The binder covered a surface of a MerR HTH family regulatory protein from Paenibacillaceae, made up of one face of a helix and two neighboring loops, each loop bearing an aromatic side chain.

Target sequence, possibly a single domain of the protein: MERMYTLATIAHKLSASNRGRFVSEDTVMSWVRSGTLKAERVPNNKRGYGRYPYLVEEAHLVKVLQEKGYDITLIVPNAE

Starting sequence of the 73-residue minibinder: MSEEERRKIREIVERYVKERREEFRREFKKNPRDLIRFFVQSYREAEGLEVDRPDPSFEEEARYIKELLKELL

Folding the sequences together gives this model.
Amino acid sequence: MERMYTLATIAHKLSASNRGRFVSEDTVMSWVRSGTLKAERVPNNKRGYGRYPYLVEEAHLVKVLQEKGYDITLIVPNAE
Amino acid sequence: MSEEERRKIREIVERYVKERREEFRREFKKNPRDLIRFFVQSYREAEGLEVDRPDPSFEEEARYIKELLKELL
Repeated sequence: MERMYTLATIAHKLSASNRGRFVSEDTVMSWVRSGTLKAERVPNNKRGYGRYPYLVEEAHLVKVLQEKGYDITLIVPNAE
Repeated sequence: MSEEERRKIREIVERYVKERREEFRREFKKNPRDLIRFFVQSYREAEGLEVDRPDPSFEEEARYIKELLKELL
């Protein structure tokens, strides 16, 4: 089952990682703007908590974060 | 907000600050709202709550966390 993440949730999970780097929602949005992170725009009345109306599919998020060197276990707790 | 909730929030903030004090000191100066939001989300995650859902309790949680950060950083 495909799980979707808001930019706010992504920023929080990256900031909580044991890599010790704070990541703002604006930083995650910059990845979307540059095309590095592909996101689906949603209507404002369906977006979750946060500033930006975007959702990112889990599989794509994991791939992008691995390429950037992040610890993906905070996104997918059962991942290796 | 209850005393139990305040205790739980403090425990989480202290745990993070103990390990990452200088990073959070810098982030608190740069943009305190983002850091406060991070701790609200961390508390909610620990309680099994939805971390990015807007609701009325956010302001109470954020206010208490702001005071803790002024105390600890």

In the starting complex, the binder's second helix lay against target His12. Its first two helices flanked target Phe22, while its later loop and third helix met target Tyr49. All structures and effects described here were computed, and none was confirmed by experiment. Each mutant was made from and compared with the parent sequence, the best design up to that point.

## Mutant 1: R20Y

Following R20Y, the complex was predicted to be less stable. Arg20, in the binder's first helix, had hydrogen-bonded to the backbone of target Ser15 and rested against Gly20. The mutant could not be placed reliably, but tyrosine may have been too rigid to reach the same backbone acceptor.

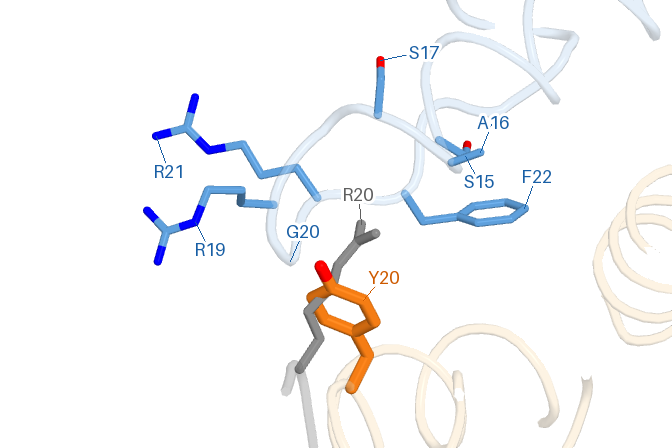
R20Y beside target Ser15, Gly20 and Phe22, with the old side chain in gray, the new one in orange and target residues in blue. The close-ups each come from a single predicted structure, whose polar contacts are dashed; only those that persist from model to model count as bonds in the text.

## Mutant 2: R20L

The predicted effect of R20L on target engagement was a large reduction. Again the binding geometry was uncertain. A leucine side chain cannot donate a hydrogen bond, so loss of the link to target Ser15 was a plausible cause.

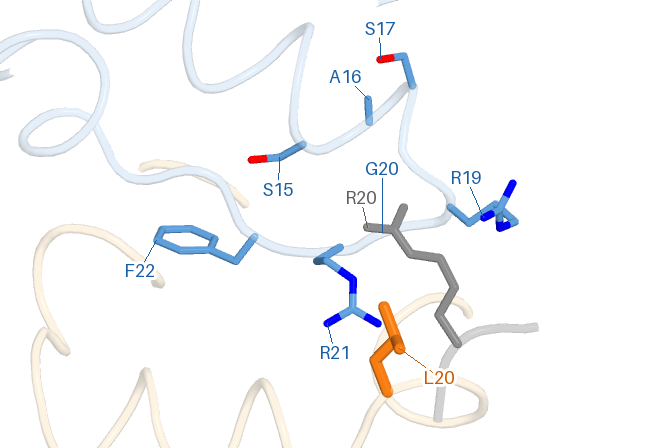
R20L near target Ser15, Gly20 and Phe22.

## Mutant 3: E27H+Q41E

There was reason to expect that E27H+Q41E would weaken binding. Binder Glu27, in the first helix, had lain against target Phe22, and Gln41, in the second, against His12. With two mutations and no dependable model of the complex, the loss could not be assigned to either.

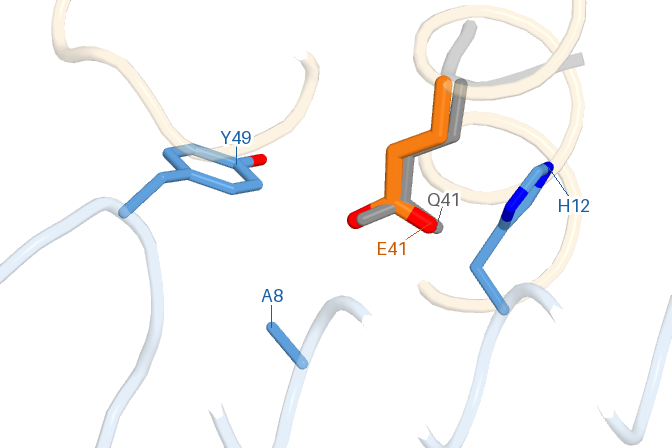
Q41E with target Ala8, His12 and Tyr49.

## Mutant 4: R37L

The model suggested that R37L left recognition about the same. Arg37, in the binder's second helix, had leaned on target Tyr49, whereas leucine only grazed Glu25. Elsewhere, binder Asp34 gained a salt bridge to target Arg51 and the Asp55 backbone bonded to Tyr49, but binder Arg33 approached the like-charged Arg51, and Glu45 and Asp52 lost packing. These shifts may have canceled out, and the parent was retained.

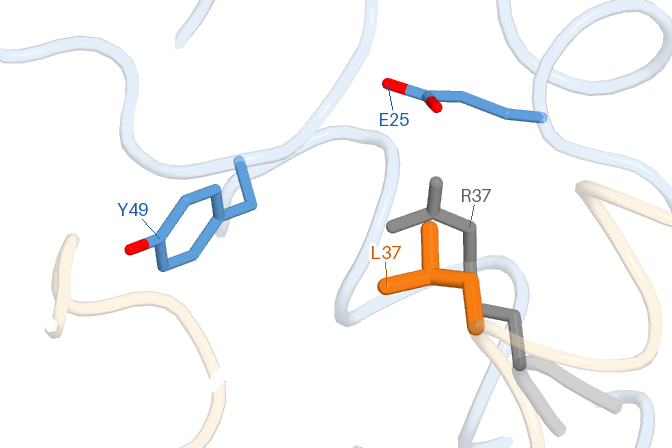
R37L with target Glu25 and Tyr49.

## Mutant 5: Q41F

With Q41F, binding was expected to increase greatly. Glutamine had packed only against target His12, but phenylalanine reached Ala8 and Tyr49 as well. Its broad nonpolar ring probably filled the space between the target's helix and loop. Binder Arg37 also gained contact with Ala8 and a salt bridge to Glu25, and Asp34 paired with target Arg51, although Asp52 lost its packing on Tyr49. This mutant became the parent sequence.

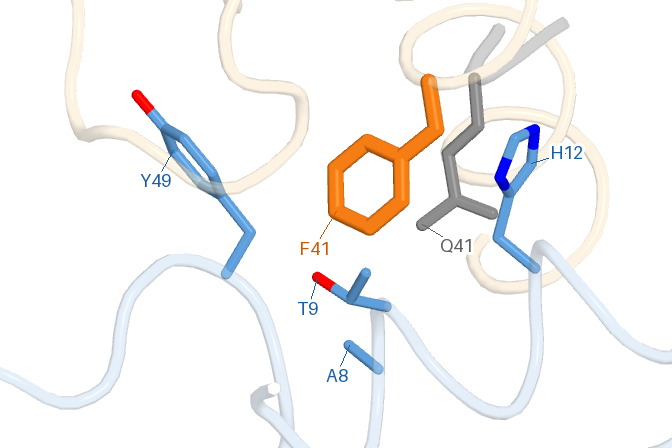
Q41F among target Ala8, Thr9, His12 and Tyr49.

## Mutant 6: E45R+D52S

After E45R+D52S, the modelled complex was much less stable. Glu45, in the binder's second helix, had touched target His12 and formed a salt bridge with Lys13. Asp52, in the loop, had hydrogen-bonded to target Thr6 and the Tyr49 backbone. No trustworthy arrangement emerged for the mutant. Arginine might have repelled Lys13, and serine might have been too short to keep both bonds, but the two effects were not separated.

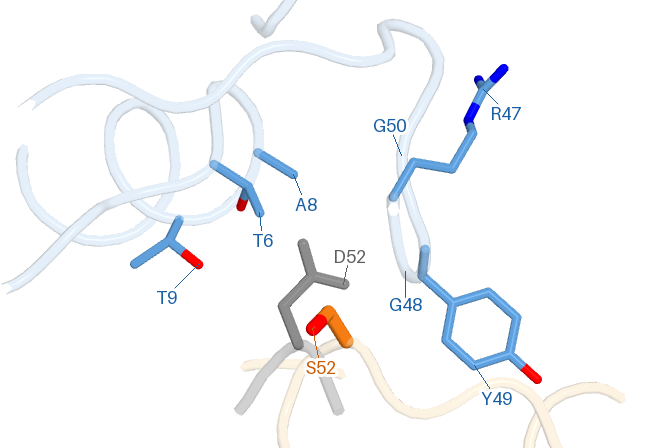
D52S near target Thr6, Gly48 and Tyr49.

## Mutant 7: P54V

P54V reduced predicted engagement of the target. Pro54, in the binder's loop, had only brushed target Tyr49, while valine packed against both Gly48 and Tyr49. However, binder Arg37 lost its contact with Ala8 and its hydrogen bond to the Tyr49 backbone. Proline may have held the loop in a shape that suited neighboring interactions, a role worth more than the added packing.

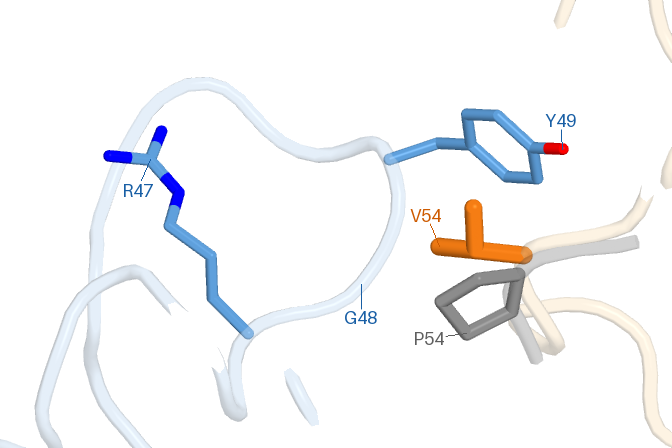
P54V beside target Arg47, Gly48 and Tyr49.

## Mutant 8: R20L

R20L, now made in the Phe41 parent, was expected to weaken binding. Arginine had hydrogen-bonded to the backbones of target Ser15 and Gly20. Leucine kept only a glancing contact with Gly20, and binder Glu45 lost its packing on His12. As with the earlier replacements, the result suggested that this exposed backbone was best served by a long, flexible donor.

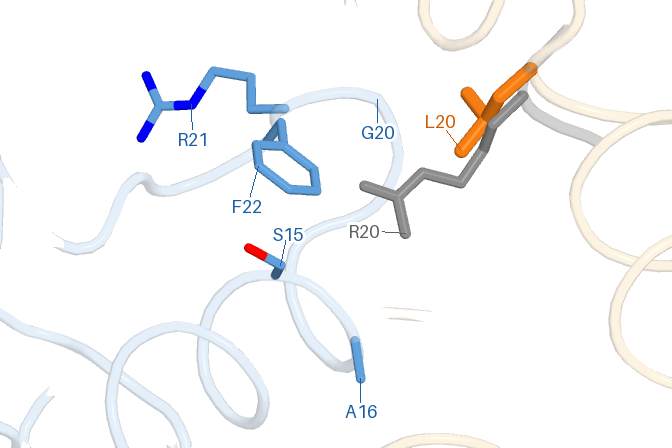
R20L with target Ser15, Ala16, Gly20 and Phe22.

## Mutant 9: F41Q+R53A

The model indicated that F41Q+R53A greatly hindered recognition. The restored glutamine touched target His12 but not Ala8 or Tyr49, and alanine in the binder's loop gave up the faint contact of Arg53 with Tyr49. The salt bridge from binder Glu45 to Lys13 and some nearby packing also disappeared. Given the fifth mutant, removal of the ring was the likelier cause, though R53A may have contributed.

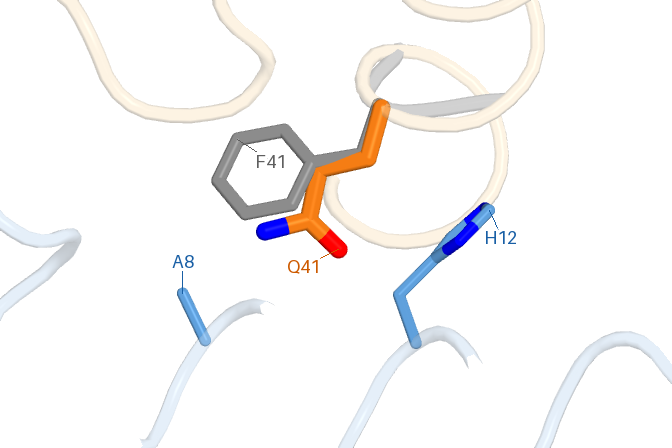
F41Q with target Ala8 and His12, the old binder laid onto the new pose.

## Mutant 10: S42T

Once S42T was introduced, binding was expected to decrease. Both serine and threonine, in the binder's second helix, hydrogen-bonded to target His12 through side chain and backbone, so the contacts did not explain the loss. Threonine's branched side chain may simply have been less comfortable in the helix.

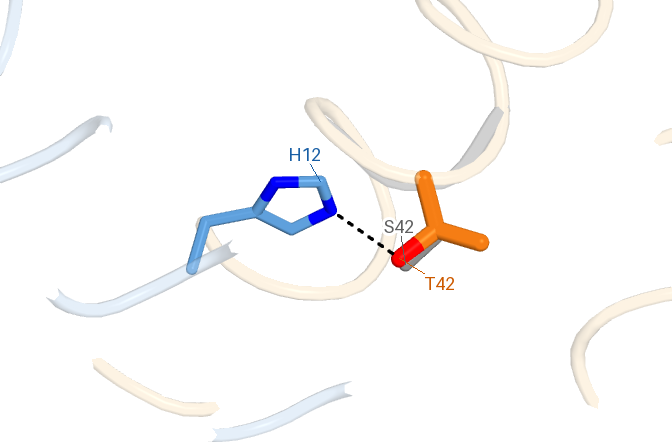
S42T next to target His12.

## Mutant 11: D34E

Following D34E, the complex was predicted to be more stable. Asp34, in the binder's second helix, had formed a salt bridge with target Arg51. Glutamate instead packed against Phe22 and Ser24 and hydrogen-bonded to the Glu25 backbone. One extra methylene apparently let the carboxylate reach a backbone amide, often a better-defined partner than a mobile surface arginine. D34E joined Q41F in the parent sequence.

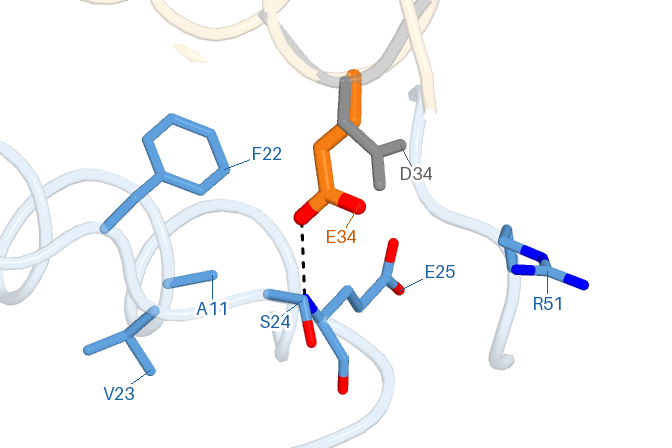
D34E with target Phe22, Ser24, Glu25 and Arg51.

## Mutant 12: E34S

The computed effect of E34S on target engagement was a steep decline. Serine made only marginal contact with target Phe22 and lost those with Ser24 and Glu25, while binder Arg37 stopped packing on Tyr49. Together with the aspartate result, this suggested that position 34 benefited from length as well as a hydrogen-bond acceptor.

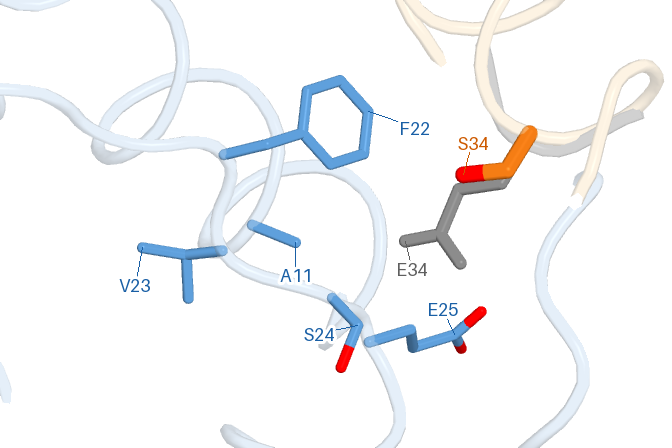
E34S near target Phe22, Ser24 and Glu25.

## Mutant 13: N31D+F58Y

There were grounds to expect stronger binding from N31D+F58Y. Position 31, in a binder loop, made no lasting target contact before or after. At position 58, in the third helix, tyrosine lay against target Tyr49 as phenylalanine had. The contacts therefore did not account for the gain, and neither mutation could be credited alone. Both were carried into the parent sequence.

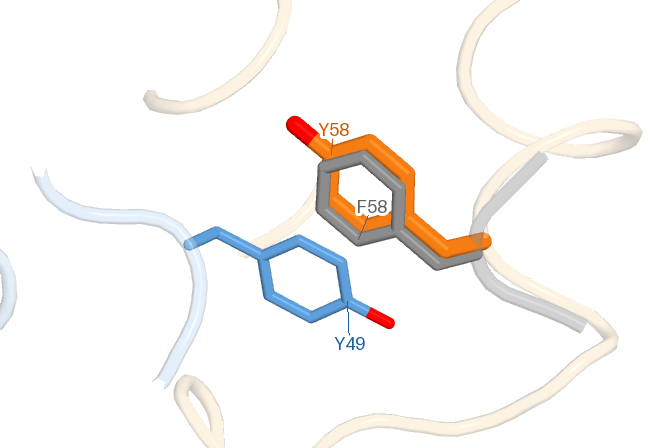
F58Y beside target Tyr49.

## Mutant 14: F38A

The model suggested that F38A severely hindered recognition. From the binder's second helix, Phe38 had covered target His12, Ser15, Ala16 and Phe22, whereas alanine offered only a backbone hydrogen bond to His12. Binder Ser42 lost its bonds to His12, and Glu45 exchanged packing on that residue for a hydrogen bond. Removing the ring probably left a cavity and unsettled the polar contacts beside it.

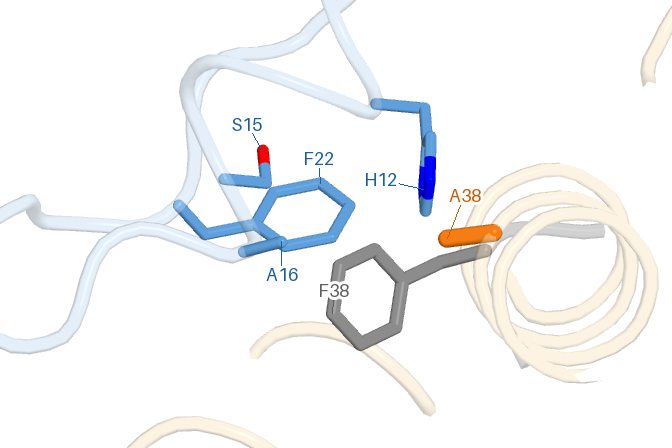
F38A among target His12, Ser15, Ala16 and Phe22.

## Mutant 15: R20N+R37E

With R20N+R37E, binding was expected to fall sharply. Binder Arg20 had bonded to the target Ser15 backbone. Arg37 had packed on Ala8 and Tyr49, bonded to the Tyr49 backbone and paired with Glu25. The mutant's position on the target was unresolved. Asparagine may have been too short, and glutamate may have repelled Glu25, but their separate contributions were unknown.

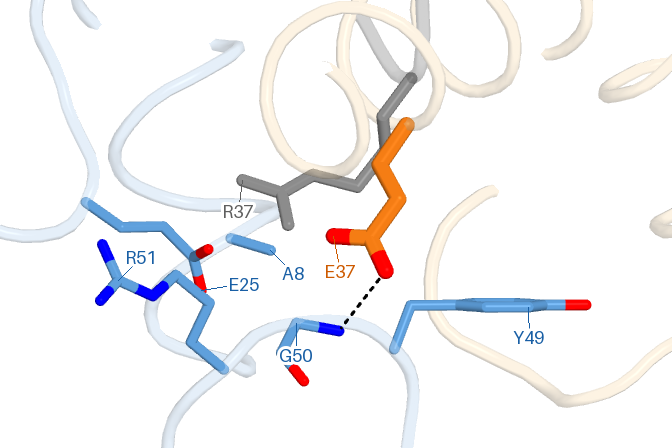
R37E near target Ala8, Glu25, Tyr49 and Arg51.

## Mutant 16: D55M

After D55M, the complex was computed to be far less stable. Asp55, in the binder's loop, had hydrogen-bonded to target Tyr49 through its own backbone. Methionine packed on Tyr49 instead. Binder Arg37 lost its bond to the Tyr49 backbone, and Glu45 and Val51 lost packing on His12 and Thr9, respectively. The larger, nonpolar side chain may have shifted the loop out of register.

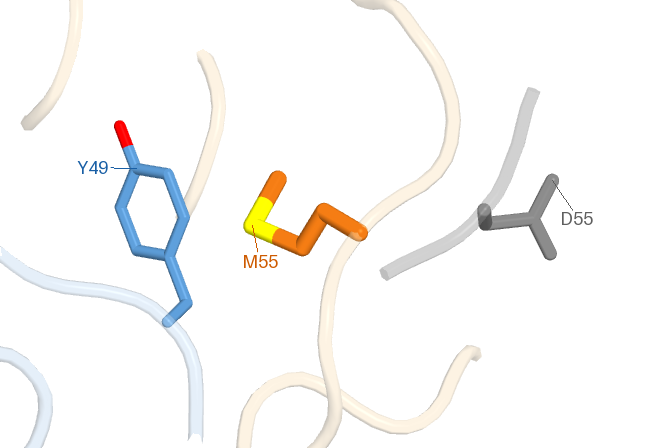
D55M next to target Tyr49.

## Mutant 17: R53N+D55S

With R53N+D55S, predicted engagement was comparable to that of the parent sequence, which was retained. Asn53 skimmed target Tyr49 as arginine had, Ser55 preserved the backbone hydrogen bond, and binder Glu50 gained a salt bridge to target Arg3. Set beside D55M, this suggested that a small polar residue at position 55 mattered more than its charge, although the accompanying mutation left some doubt.

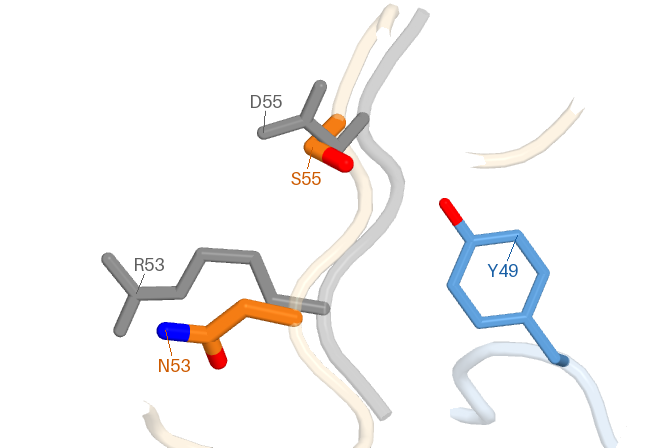
D55S and R53N beside target Tyr49.

## What the target favored

The best design overall was the thirteenth mutant, carrying N31D+D34E+Q41F+F58Y. It had a confidently modelled interface and was predicted to bind far better than the starting design.

Final sequence: MSEEERRKIREIVERYVKERREEFRREFKKDPRELIRFFVFSYREAEGLEVDRPDPSYEEEARYIKELLKELL

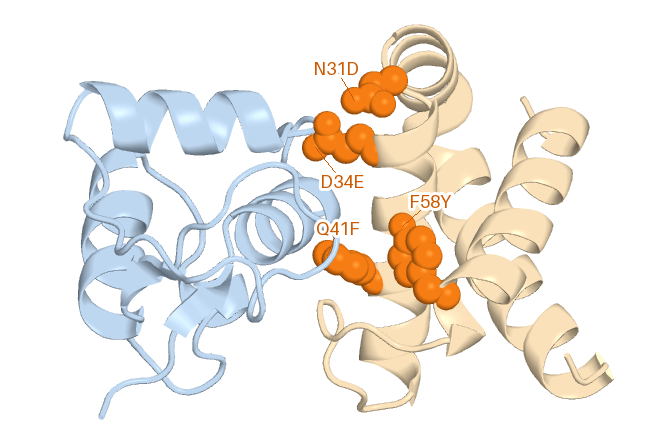
The whole final complex, with the target in pale blue, the binder in pale orange and side chains that differ from the start as orange spheres.

The predictions favored two aromatic rings on the binder's second helix, both touching target His12: Phe38 extending toward Phe22, and Phe41 toward Ala8 and Tyr49. Around them, they favored long polar side chains that reached the target's backbone, with Arg20 bonding to Ser15 and Glu34 to Glu25. Serine was preferred to threonine at position 42.

Binder Arg37 and Glu45 complemented target Glu25 and Lys13, and Asp52 bonded to Thr6 and Tyr49. Evidence for these was less direct, since their unfavorable replacements came in double mutants and Leu37 was tolerated in the starting design. Near target Tyr49, the predictions favored Pro54 and a small polar residue at position 55, while Tyr58 was supported only together with Asp31.

The changes to avoid, by these predictions, were removing either central ring, replacing Arg20, shortening Glu34, and adding nonpolar packing in the loop at the expense of hydrogen bonds to Tyr49. Reversing the charges opposite target Lys13 and Glu25 also appeared risky.